Client: The target is a DUF3793 family protein from Roseburia, possibly a single domain: MSQEVYEMITRLDRERIETHLVVQCAPMISGMKVSNLLNVEKKLAPQMKQVLERSGISYYLLLESEDKATFLVYREDGLKAYLMQDRVCQSMKSFGYESLDLSDVLSRFQKRYADCMEQIAEFPHEMGLLLGYPVEDVEGFIENKGHNYLYAGYWKVYGHVEEKKALFNRYEEARKVLIQLLASGRSVSEMAACYA

The starting antibody Fv is: VH: EVQLLESGGGVVQPGGSLRLSCAASGFTFKYSNMNWVRQAPGRGLEWVSAIEAGDSYTYYADSVKGRFTISRDNSKNTLYLQMNSLRAEDTAVYYCAKAKFYGYPFLQAFYIDYWGQGTLVTVSS VL: DIVMTQSPLSLPVTPGEPASISCRSSQSLLGDGGLVGLDWYLQKPGQSPQLLIYLEWDRFSGVPDRFSGSGSGTDFTLKISRVEAEDVGVYYCMQSLQTPYTFGQGTRLEIK

Here is the predicted structure of the unmutated complex.
Amino acid sequence: MSQEVYEMITRLDRERIETHLVVQCAPMISGMKVSNLLNVEKKLAPQMKQVLERSGISYYLLLESEDKATFLVYREDGLKAYLMQDRVCQSMKSFGYESLDLSDVLSRFQKRYADCMEQIAEFPHEMGLLLGYPVEDVEGFIENKGHNYLYAGYWKVYGHVEEKKALFNRYEEARKVLIQLLASGRSVSEMAACYA
Amino acid sequence: EVQLLESGGGVVQPGGSLRLSCAASGFTFKYSNMNWVRQAPGRGLEWVSAIEAGDSYTYYADSVKGRFTISRDNSKNTLYLQMNSLRAEDTAVYYCAKAKFYGYPFLQAFYIDYWGQGTLVTVSS
Amino acid sequence: DIVMTQSPLSLPVTPGEPASISCRSSQSLLGDGGLVGLDWYLQKPGQSPQLLIYLEWDRFSGVPDRFSGSGSGTDFTLKISRVEAEDVGVYYCMQSLQTPYTFGQGTRLEIK
Repeated sequence: MSQEVYEMITRLDRERIETHLVVQCAPMISGMKVSNLLNVEKKLAPQMKQVLERSGISYYLLLESEDKATFLVYREDGLKAYLMQDRVCQSMKSFGYESLDLSDVLSRFQKRYADCMEQIAEFPHEMGLLLGYPVEDVEGFIENKGHNYLYAGYWKVYGHVEEKKALFNRYEEARKVLIQLLASGRSVSEMAACYA
Repeated sequence: EVQLLESGGGVVQPGGSLRLSCAASGFTFKYSNMNWVRQAPGRGLEWVSAIEAGDSYTYYADSVKGRFTISRDNSKNTLYLQMNSLRAEDTAVYYCAKAKFYGYPFLQAFYIDYWGQGTLVTVSS
Repeated sequence: DIVMTQSPLSLPVTPGEPASISCRSSQSLLGDGGLVGLDWYLQKPGQSPQLLIYLEWDRFSGVPDRFSGSGSGTDFTLKISRVEAEDVGVYYCMQSLQTPYTFGQGTRLEIK
């Protein structure tokens, strides 16, 4: 994240869910990525659900604590299609996923994510696939235990560096644009309809 | 309840060696990144060393690199710090510290969620 | 190495009044994925340090809401909206962006 974008974020209202959506989920809102994680205070979850449902965007609770919640926020058709790609499907099966029905996948991942965050299980590396990361970078991360990456941006890159740098620049520009639209009074549902 | 119990501190002469231990309980040790942090008498905190979960990689402050070795025994839930070629400036309370990472791909951002009570190392002639 | 500079180093306060502690880094703490690798710890008299704030502004579980963190990538502030007697101790900022991890010098908060 650039210093310019960071300074723009500090001017936004943190009690408004749409601030967190444009900051954390701009690539997904702008249609360039199938999903994002969203970390929010629990008091904002009702607003989140209302805004996302109005926007045609799906969500799934992964973890909830006393005052915070983590959701997977996704475009349902896009995520289903991604999981059915041959290489993605094979990688998911290697993590022990026998069914690739989305509700079964999300339910199993929810438990694996929660156990990891409670530090009683290993990191569920299929998270990278559910976030729409390239299989080569997910597998590269596992093989190298998160080290020896060629570049780090929205994720640690293990191949095709120039292509991914260009993609990360597009993500950052989308975030900048969505922050500007929010500051000018546009809603996330208007933004999502614009990129539909 | 998370507990971190350091031991092995004591008085040692310059150039000597000492091995610190930290007995961990109340969490699954092998899935936690572990650190040593020290505090010289009347001074602030100084990070010394870290070891990633599963003992894959180790990290050291420049002031101790080549002299100190961090290690872990996951079967005994124990963290170690082997300190060789000790100097007067190594005199400090040494804290065992448990770290938590924040999300994928944010593994490089850690914070220390639990600290031990510390063990005193005094290096003097 | 990233140098962390705290001010003030000594902060006498009257109970019930607000307090503010500053921390400045020698380089940006903006990490990958938009995280800011800045944490705040409190060491009460005779105790080990304890976590207050992580990743610039997130309160650790059980930390009262009178504590808040903010920043601008290189300049960070810990605020206590209303100081209580139990808040006495030394406050440290720490950067967790890259090794070697480094602490500020500490700010001693005392009741005057």

Where does it sit?

Consultant: The structures, and every verdict on binding, are computed rather than measured. Numbering is sequential along each chain, and residues without a VH or VL label belong to the target. The first VH loop lies along Gln119 to Glu122, the second meets His147, and the third reaches Asn39, Met117 and a hydrophobic patch of Phe123, Met127 and Phe141. VL touches Met1 and Lys68. This design is our initial parent.

Client: What happens in VH with isoleucine in place of Ser32, glutamine in place of Tyr57 and lysine in place of Gly103?

Consultant: The combination is computed to be roughly neutral, so the parent stays. VH Ile32 trades a hydrogen bond to Gln119 for packing, VH Gln57 still rests on His147, and VH Lys103 reaches Asn39. The pose shifts, and gains and losses may cancel.

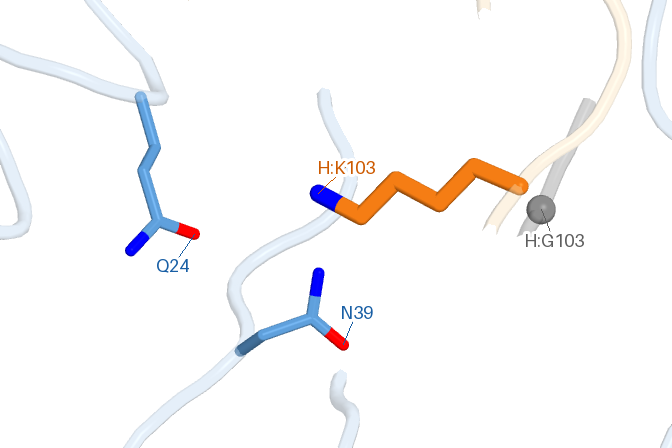
Lysine in place of VH Gly103 near Gln24 and Asn39, with the old residue gray, the new orange and the target's residues blue. These views use one predicted model apiece and draw its polar contacts as dashes; the description keeps to bonds found in a majority of the models.

Client: And lysine in place of VH Ser56, leucine in place of VH Tyr104 and tryptophan in place of VH Pro105?

Consultant: They are predicted to destabilize the complex severely. No reliable pose emerges. Losing the VH Tyr104 ring from the hydrophobic patch, or adding bulk beside it, could be responsible.

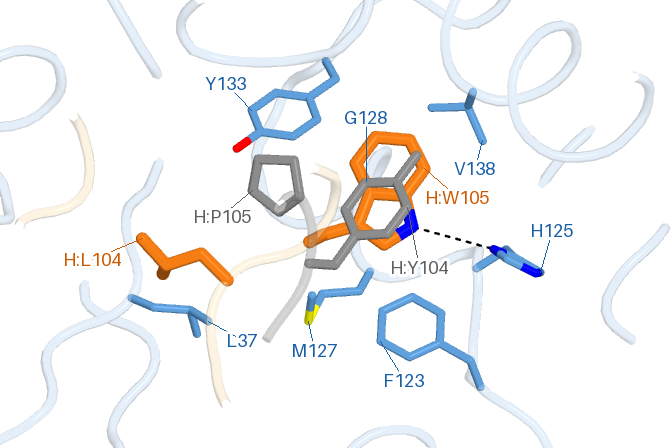
Leucine in place of VH Tyr104 and tryptophan in place of VH Pro105, with Phe123, Met127 and Tyr133.

Client: In the second VH loop, what about methionine in place of Glu52, alanine in place of Ser56 and arginine in place of Tyr57?

Consultant: That is computed to be highly unfavorable, and the binder's placement is uncertain. In the parent, VH Glu52 hydrogen-bonds to His147 while VH Tyr57 leans against it. Disturbing both plausibly weakens that anchor.

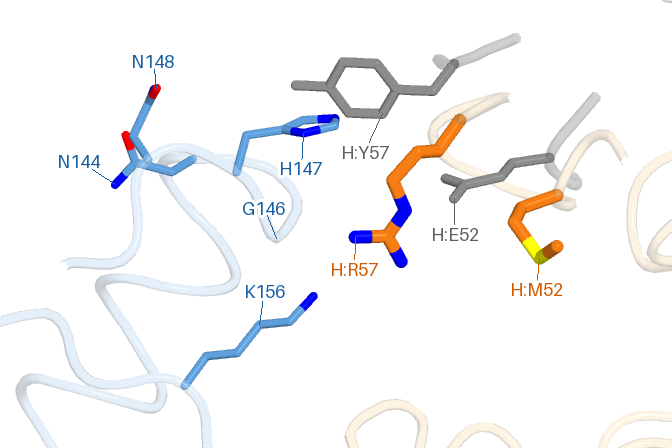
Methionine in place of VH Glu52 and arginine in place of VH Tyr57, with Asn144, His147 and Lys156.

Client: Suppose we put phenylalanine in place of VH Ser32, threonine in place of VH Tyr57 and aspartate in place of VL Ser28?

Consultant: This design is predicted to destabilize the complex greatly. It gives up the serine hydrogen bond to Gln119 and a ring against His147, but without a trustworthy pose the cause stays open.

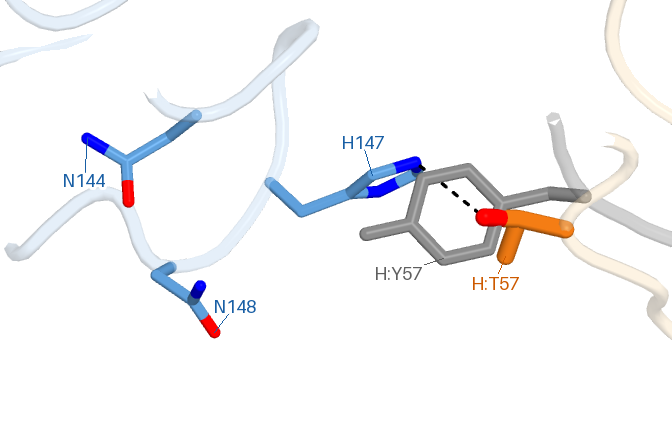
Threonine in place of VH Tyr57, with Asn144, His147 and Asn148.

Client: How does serine in place of VH Tyr57 fare with phenylalanine in place of VH Tyr104?

Consultant: The pair is computed to be unfavorable. VH Ser57 still touches His147, though serine offers less surface. VH Phe104 keeps Phe123 and Met127 but exchanges Phe141 for Leu37 and Leu131. Either mutation could carry the cost.

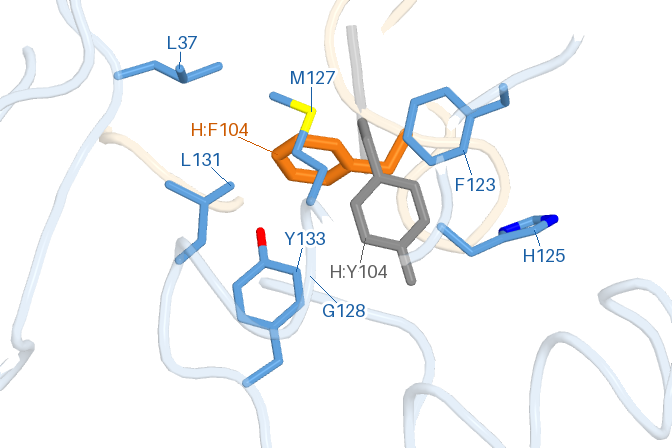
Phenylalanine in place of VH Tyr104, with Leu37, Phe123, Met127 and Leu131.

Client: What about lysine in place of VL Asp58, alone?

Consultant: It is predicted to destabilize the complex. The aspartate forms a salt bridge with Lys68. Lysine still lies against that residue, but puts like charges together, which probably explains the loss.

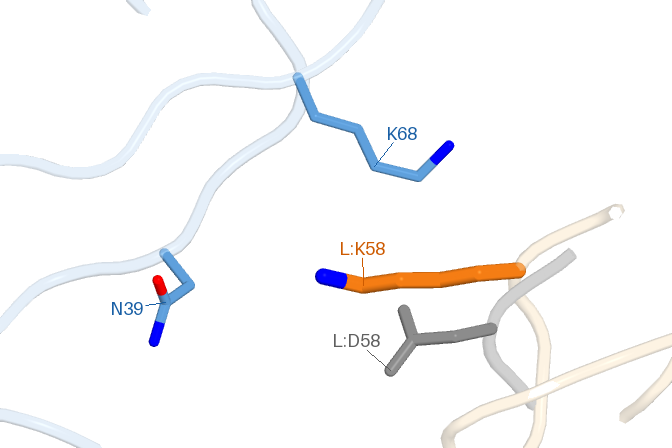
Lysine in place of VL Asp58, with Asn39 and Lys68.

Client: In VH, how about serine in place of Thr28, glutamate in place of Ser32 and tyrosine in place of Asp113?

Consultant: These are computed to be unfavorable, so the parent is unchanged. All three positions border Gln119, where larger side chains might crowd the interface, but the pose is too uncertain to tell.

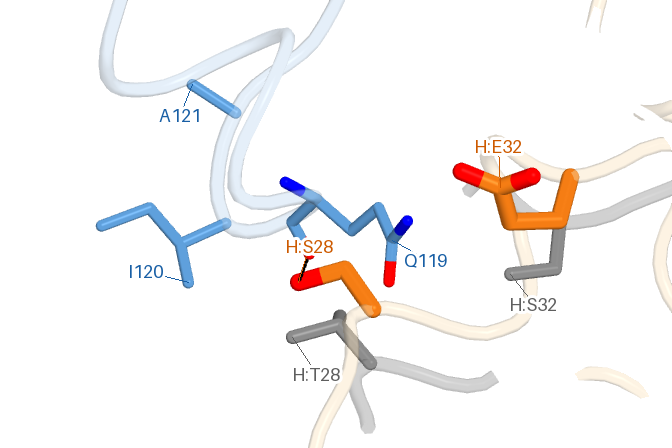
Serine in place of VH Thr28 and glutamate in place of VH Ser32, with Gln119, Ile120 and Ala121.

Client: And just leucine in place of VH Gly103?

Consultant: It is predicted to leave stability about the same, and is not kept. Glycine makes no steady contact, and leucine only grazes Leu37 and Met127, apparently burying too little surface to matter.

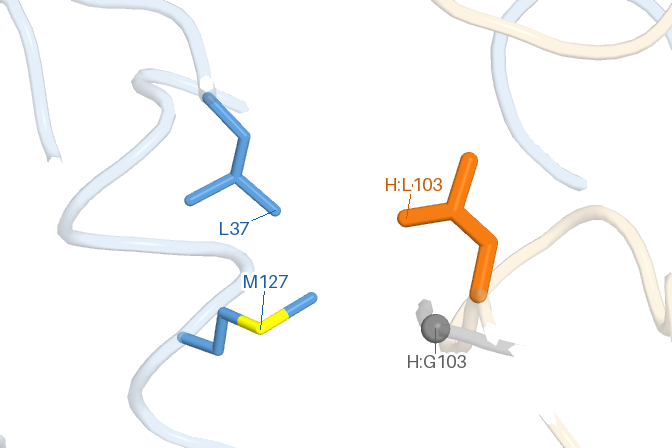
Leucine in place of VH Gly103, with Leu37 and Met127.

Client: What if that leucine comes with aspartate in place of VH Tyr104 and tyrosine in place of VH Phe106?

Consultant: Together they are predicted to stabilize the complex, and this becomes the parent. VH Tyr106 settles against Phe123, Gly128, Tyr133 and Phe141, where the phenylalanine had no lasting contact. The smaller VH Asp104 stays by Met127, while VH Leu103 meets Asn39 and hydrogen-bonds through its backbone to Tyr113. The loop seems to fill the patch with a different ring. Since leucine alone is neutral, the gain needs at least one of its companions.

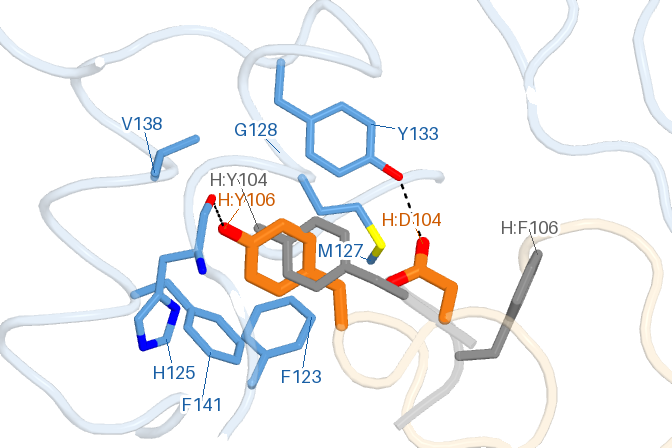
Aspartate in place of VH Tyr104 and tyrosine in place of VH Phe106, with Phe123, Tyr133 and Phe141, the old binder overlaid on the new pose.

Client: What does glutamate in place of VH Gly54 do?

Consultant: It is computed to be favorable and is carried forward. Its own contacts don't explain why: glycine had no steady partner, and glutamate sits near the like charge of Glu122. The benefit may be indirect, as VH Thr28 gains a hydrogen bond to the Gln119 backbone, though VH Tyr31 and VH Ala99 lose contacts with that residue.

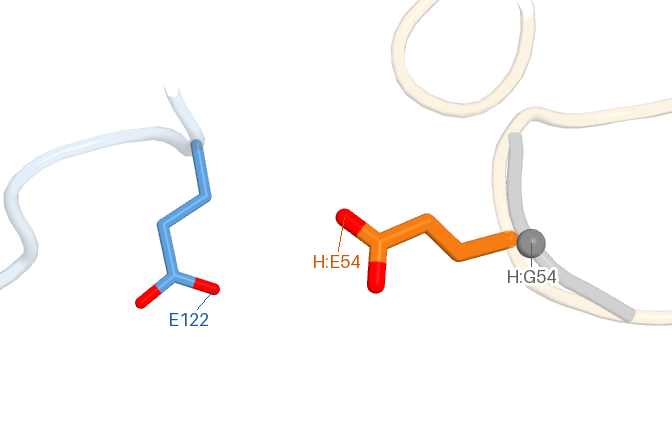
Glutamate in place of VH Gly54, with Glu122.

Client: Then tyrosine in place of VH Glu54, plus tyrosine in place of VL Asp58?

Consultant: That pair is predicted to destabilize the complex. VH Tyr54 lies against Glu122 without the charge repulsion, but the Lys68 salt bridge disappears, and VH Phe101 leaves Cys116 and Met117. The result fits a need for an acid opposite Lys68, without isolating it.

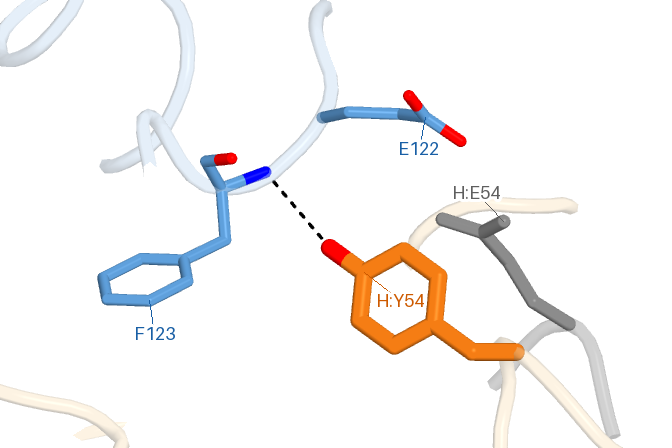
Tyrosine in place of VH Glu54, with Glu122 and Phe123.

Client: What about glycine in place of VH Asp104 and arginine in place of VH Tyr106?

Consultant: The result is computed to be strongly unfavorable. Glycine hardly reaches Met127, and arginine leaves the aromatic patch for Tyr154 and the Gly153 backbone. VH Leu103 also loses Asn39 and its hydrogen bond to Tyr113. The new polar contact seems poor compensation for an emptied patch.

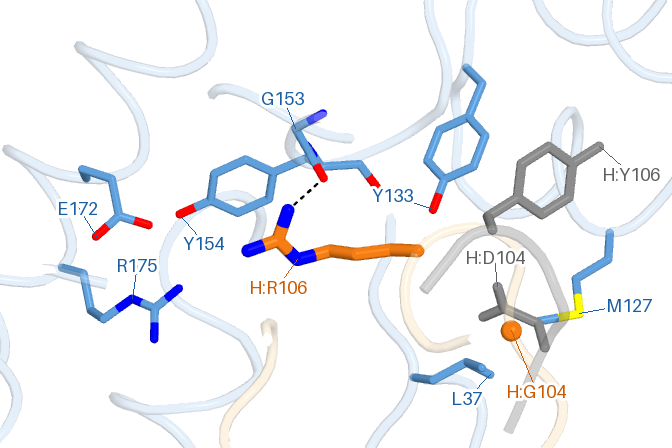
Glycine in place of VH Asp104 and arginine in place of VH Tyr106, with Met127, Gly153 and Tyr154.

Client: And leucine in place of VH Pro105 with lysine in place of VL Leu30?

Consultant: They are predicted to destabilize the complex by a wide margin. Proline nestles against Phe123 and Phe141, whereas leucine finds no steady partner and neighboring loop contacts go too. VL Lys30 keeps Tyr6 and adds Met1, so I suspect the loss of proline's rigid ring, though the mutations aren't separated.

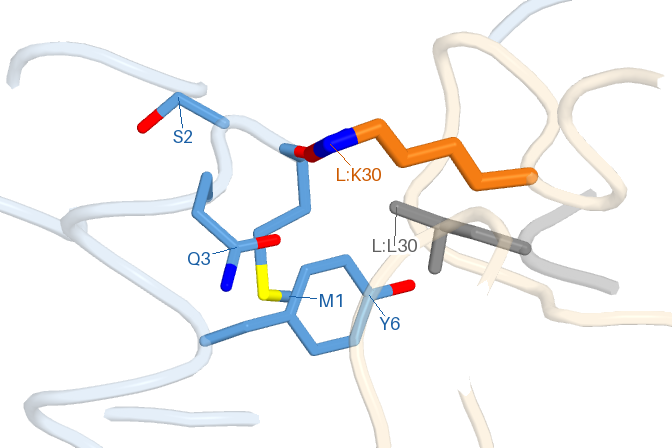
Lysine in place of VL Leu30, with Met1, Gln3 and Tyr6.

Client: How about glutamate in place of VH Ala99 and glycine in place of VH Gln108?

Consultant: This design is predicted to stabilize the complex and becomes the parent. Neither new residue holds a target contact, and the glutamine's hydrogen bond to Lys156 is lost, as is that of VH Ser32 to Gln119. However, VH Phe27 now meets Gln119, VH Glu54 meets Lys145, and VL Ser72 hydrogen-bonds to Glu7. A change in loop shape may let the whole Fv seat better.

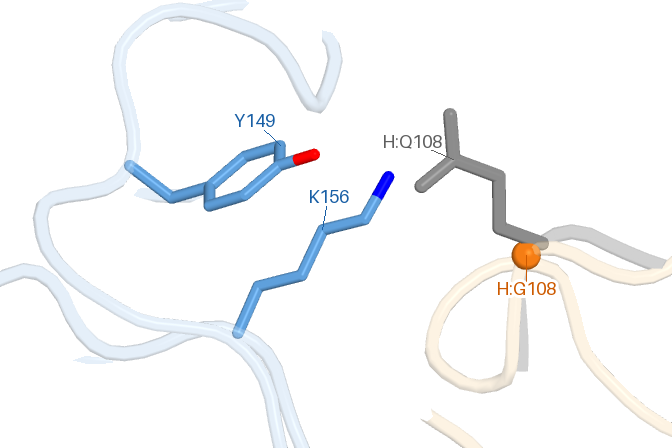
Glycine in place of VH Gln108, with Tyr149 and Lys156.

Client: What of tyrosine in place of VH Lys100 and isoleucine in place of VH Leu107?

Consultant: They are computed to be unfavorable. Tyrosine keeps the hydrogen bond to the Met117 backbone, adds another to Cys116 and lies against Gln119, while isoleucine merely brushes Tyr133 and Tyr154. Yet VL Ser72 and VL Gly73 lose their hydrogen bonds to Glu7, so local gains may carry a distant cost.

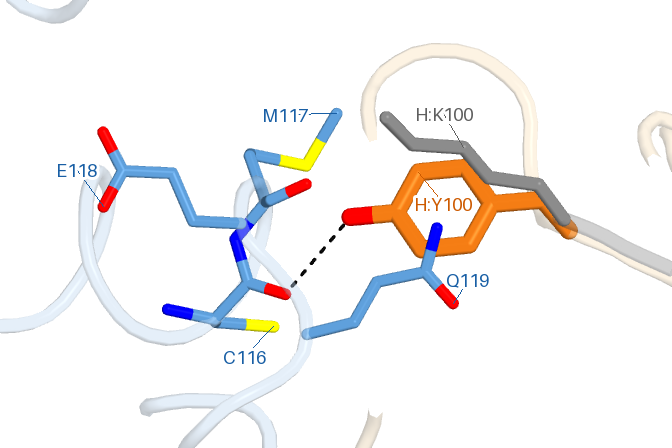
Tyrosine in place of VH Lys100, with Cys116, Met117 and Gln119.

Client: And alanine in place of VH Ser32 with proline in place of VH Phe101?

Consultant: The effect is computed to be about neutral, and the parent stands. Alanine, like serine in this parent, only skims Gln119. Proline keeps Met117 and swaps Cys116 and Phe123 for Gln119. A new hydrogen bond from VH Asp104 to Tyr133 may help offset the missing ring.

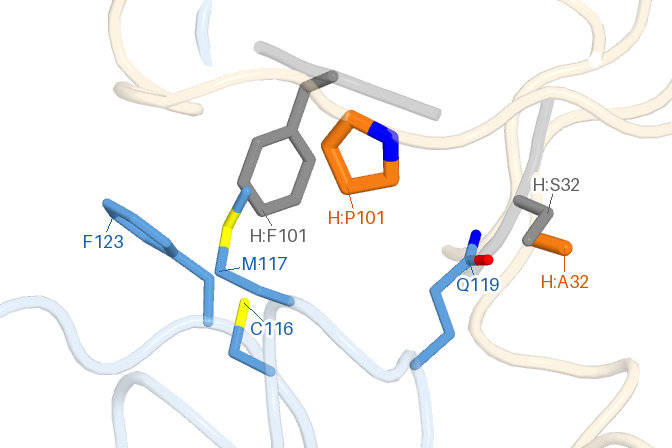
Alanine in place of VH Ser32 and proline in place of VH Phe101, with Cys116, Met117, Gln119 and Phe123.

Client: What about phenylalanine in place of VH Tyr57, serine in place of VH Lys98 and tyrosine in place of VL Asp32?

Consultant: They are predicted to leave the complex about as stable, and are not adopted. VH Phe57 still rests on His147, suggesting the hydroxyl is dispensable. VH Ser98 drops the hydrogen bond to Gln119, and VL Tyr32 touches Gly153 instead of Ala152. The Glu7 hydrogen bonds vanish here too, so their loss need not be decisive.

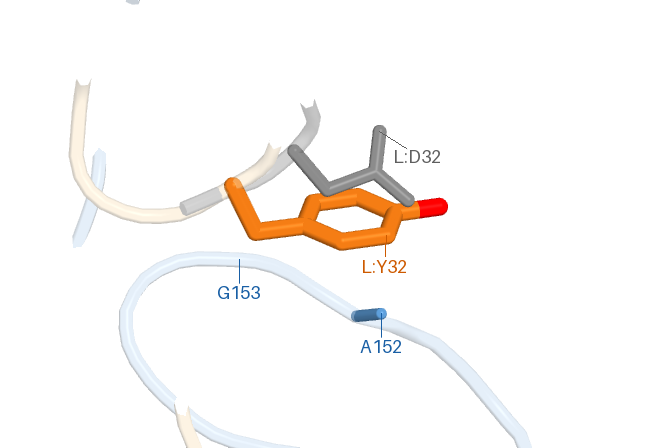
Tyrosine in place of VL Asp32, with Ala152 and Gly153.

Client: Which design comes out best overall?

Consultant: The current parent, carrying VH Glu54, Glu99, Leu103, Asp104, Tyr106 and Gly108. It has a confidently modelled interface and is computed to be far more favorable than the start: VH: EVQLLESGGGVVQPGGSLRLSCAASGFTFKYSNMNWVRQAPGRGLEWVSAIEAEDSYTYYADSVKGRFTISRDNSKNTLYLQMNSLRAEDTAVYYCAKEKFYLDPYLGAFYIDYWGQGTLVTVSS VL: DIVMTQSPLSLPVTPGEPASISCRSSQSLLGDGGLVGLDWYLQKPGQSPQLLIYLEWDRFSGVPDRFSGSGSGTDFTLKISRVEAEDVGVYYCMQSLQTPYTFGQGTRLEIK

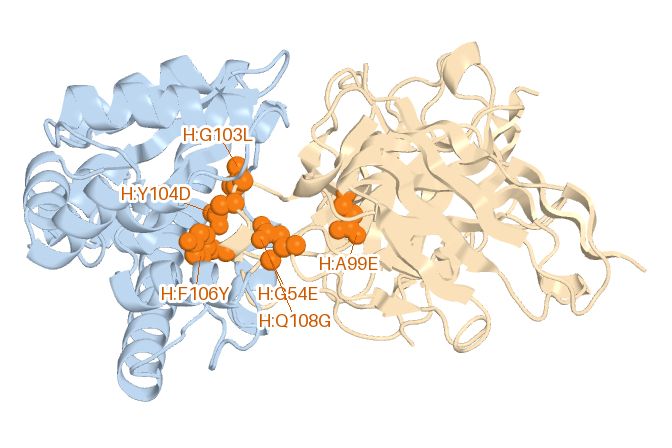
The final complex, with the target pale blue, the binder pale orange and side chains differing from the start as orange spheres.

Client: So what does this target want from a binder?

Consultant: The predictions favor filling the patch around Phe123, Tyr133 and Phe141 with rings, here VH Pro105 and VH Tyr106, which also hydrogen-bonds to His125. Alongside them, VH Leu103 covers Leu37 and VH Asp104 rests on Met127.

Around that core, they favor acids facing lysines: VL Asp58 at Lys68, the best-supported case, and VH Asp55 at Lys145. His147 is held by VH Glu52 and a ring at VH position 57, although glutamine is tolerated there in one combination. Polar side chains at VH Thr28 and VH Lys100 hydrogen-bond to the target backbone around Gln119, and VL contacts Tyr6 and Glu7.

Avoid a positive charge opposite Lys68, and be wary of emptying the aromatic patch, replacing VH Pro105 or changing both VH Glu52 and VH Tyr57. Apart from the charge reversal, those warnings rest on combined mutations.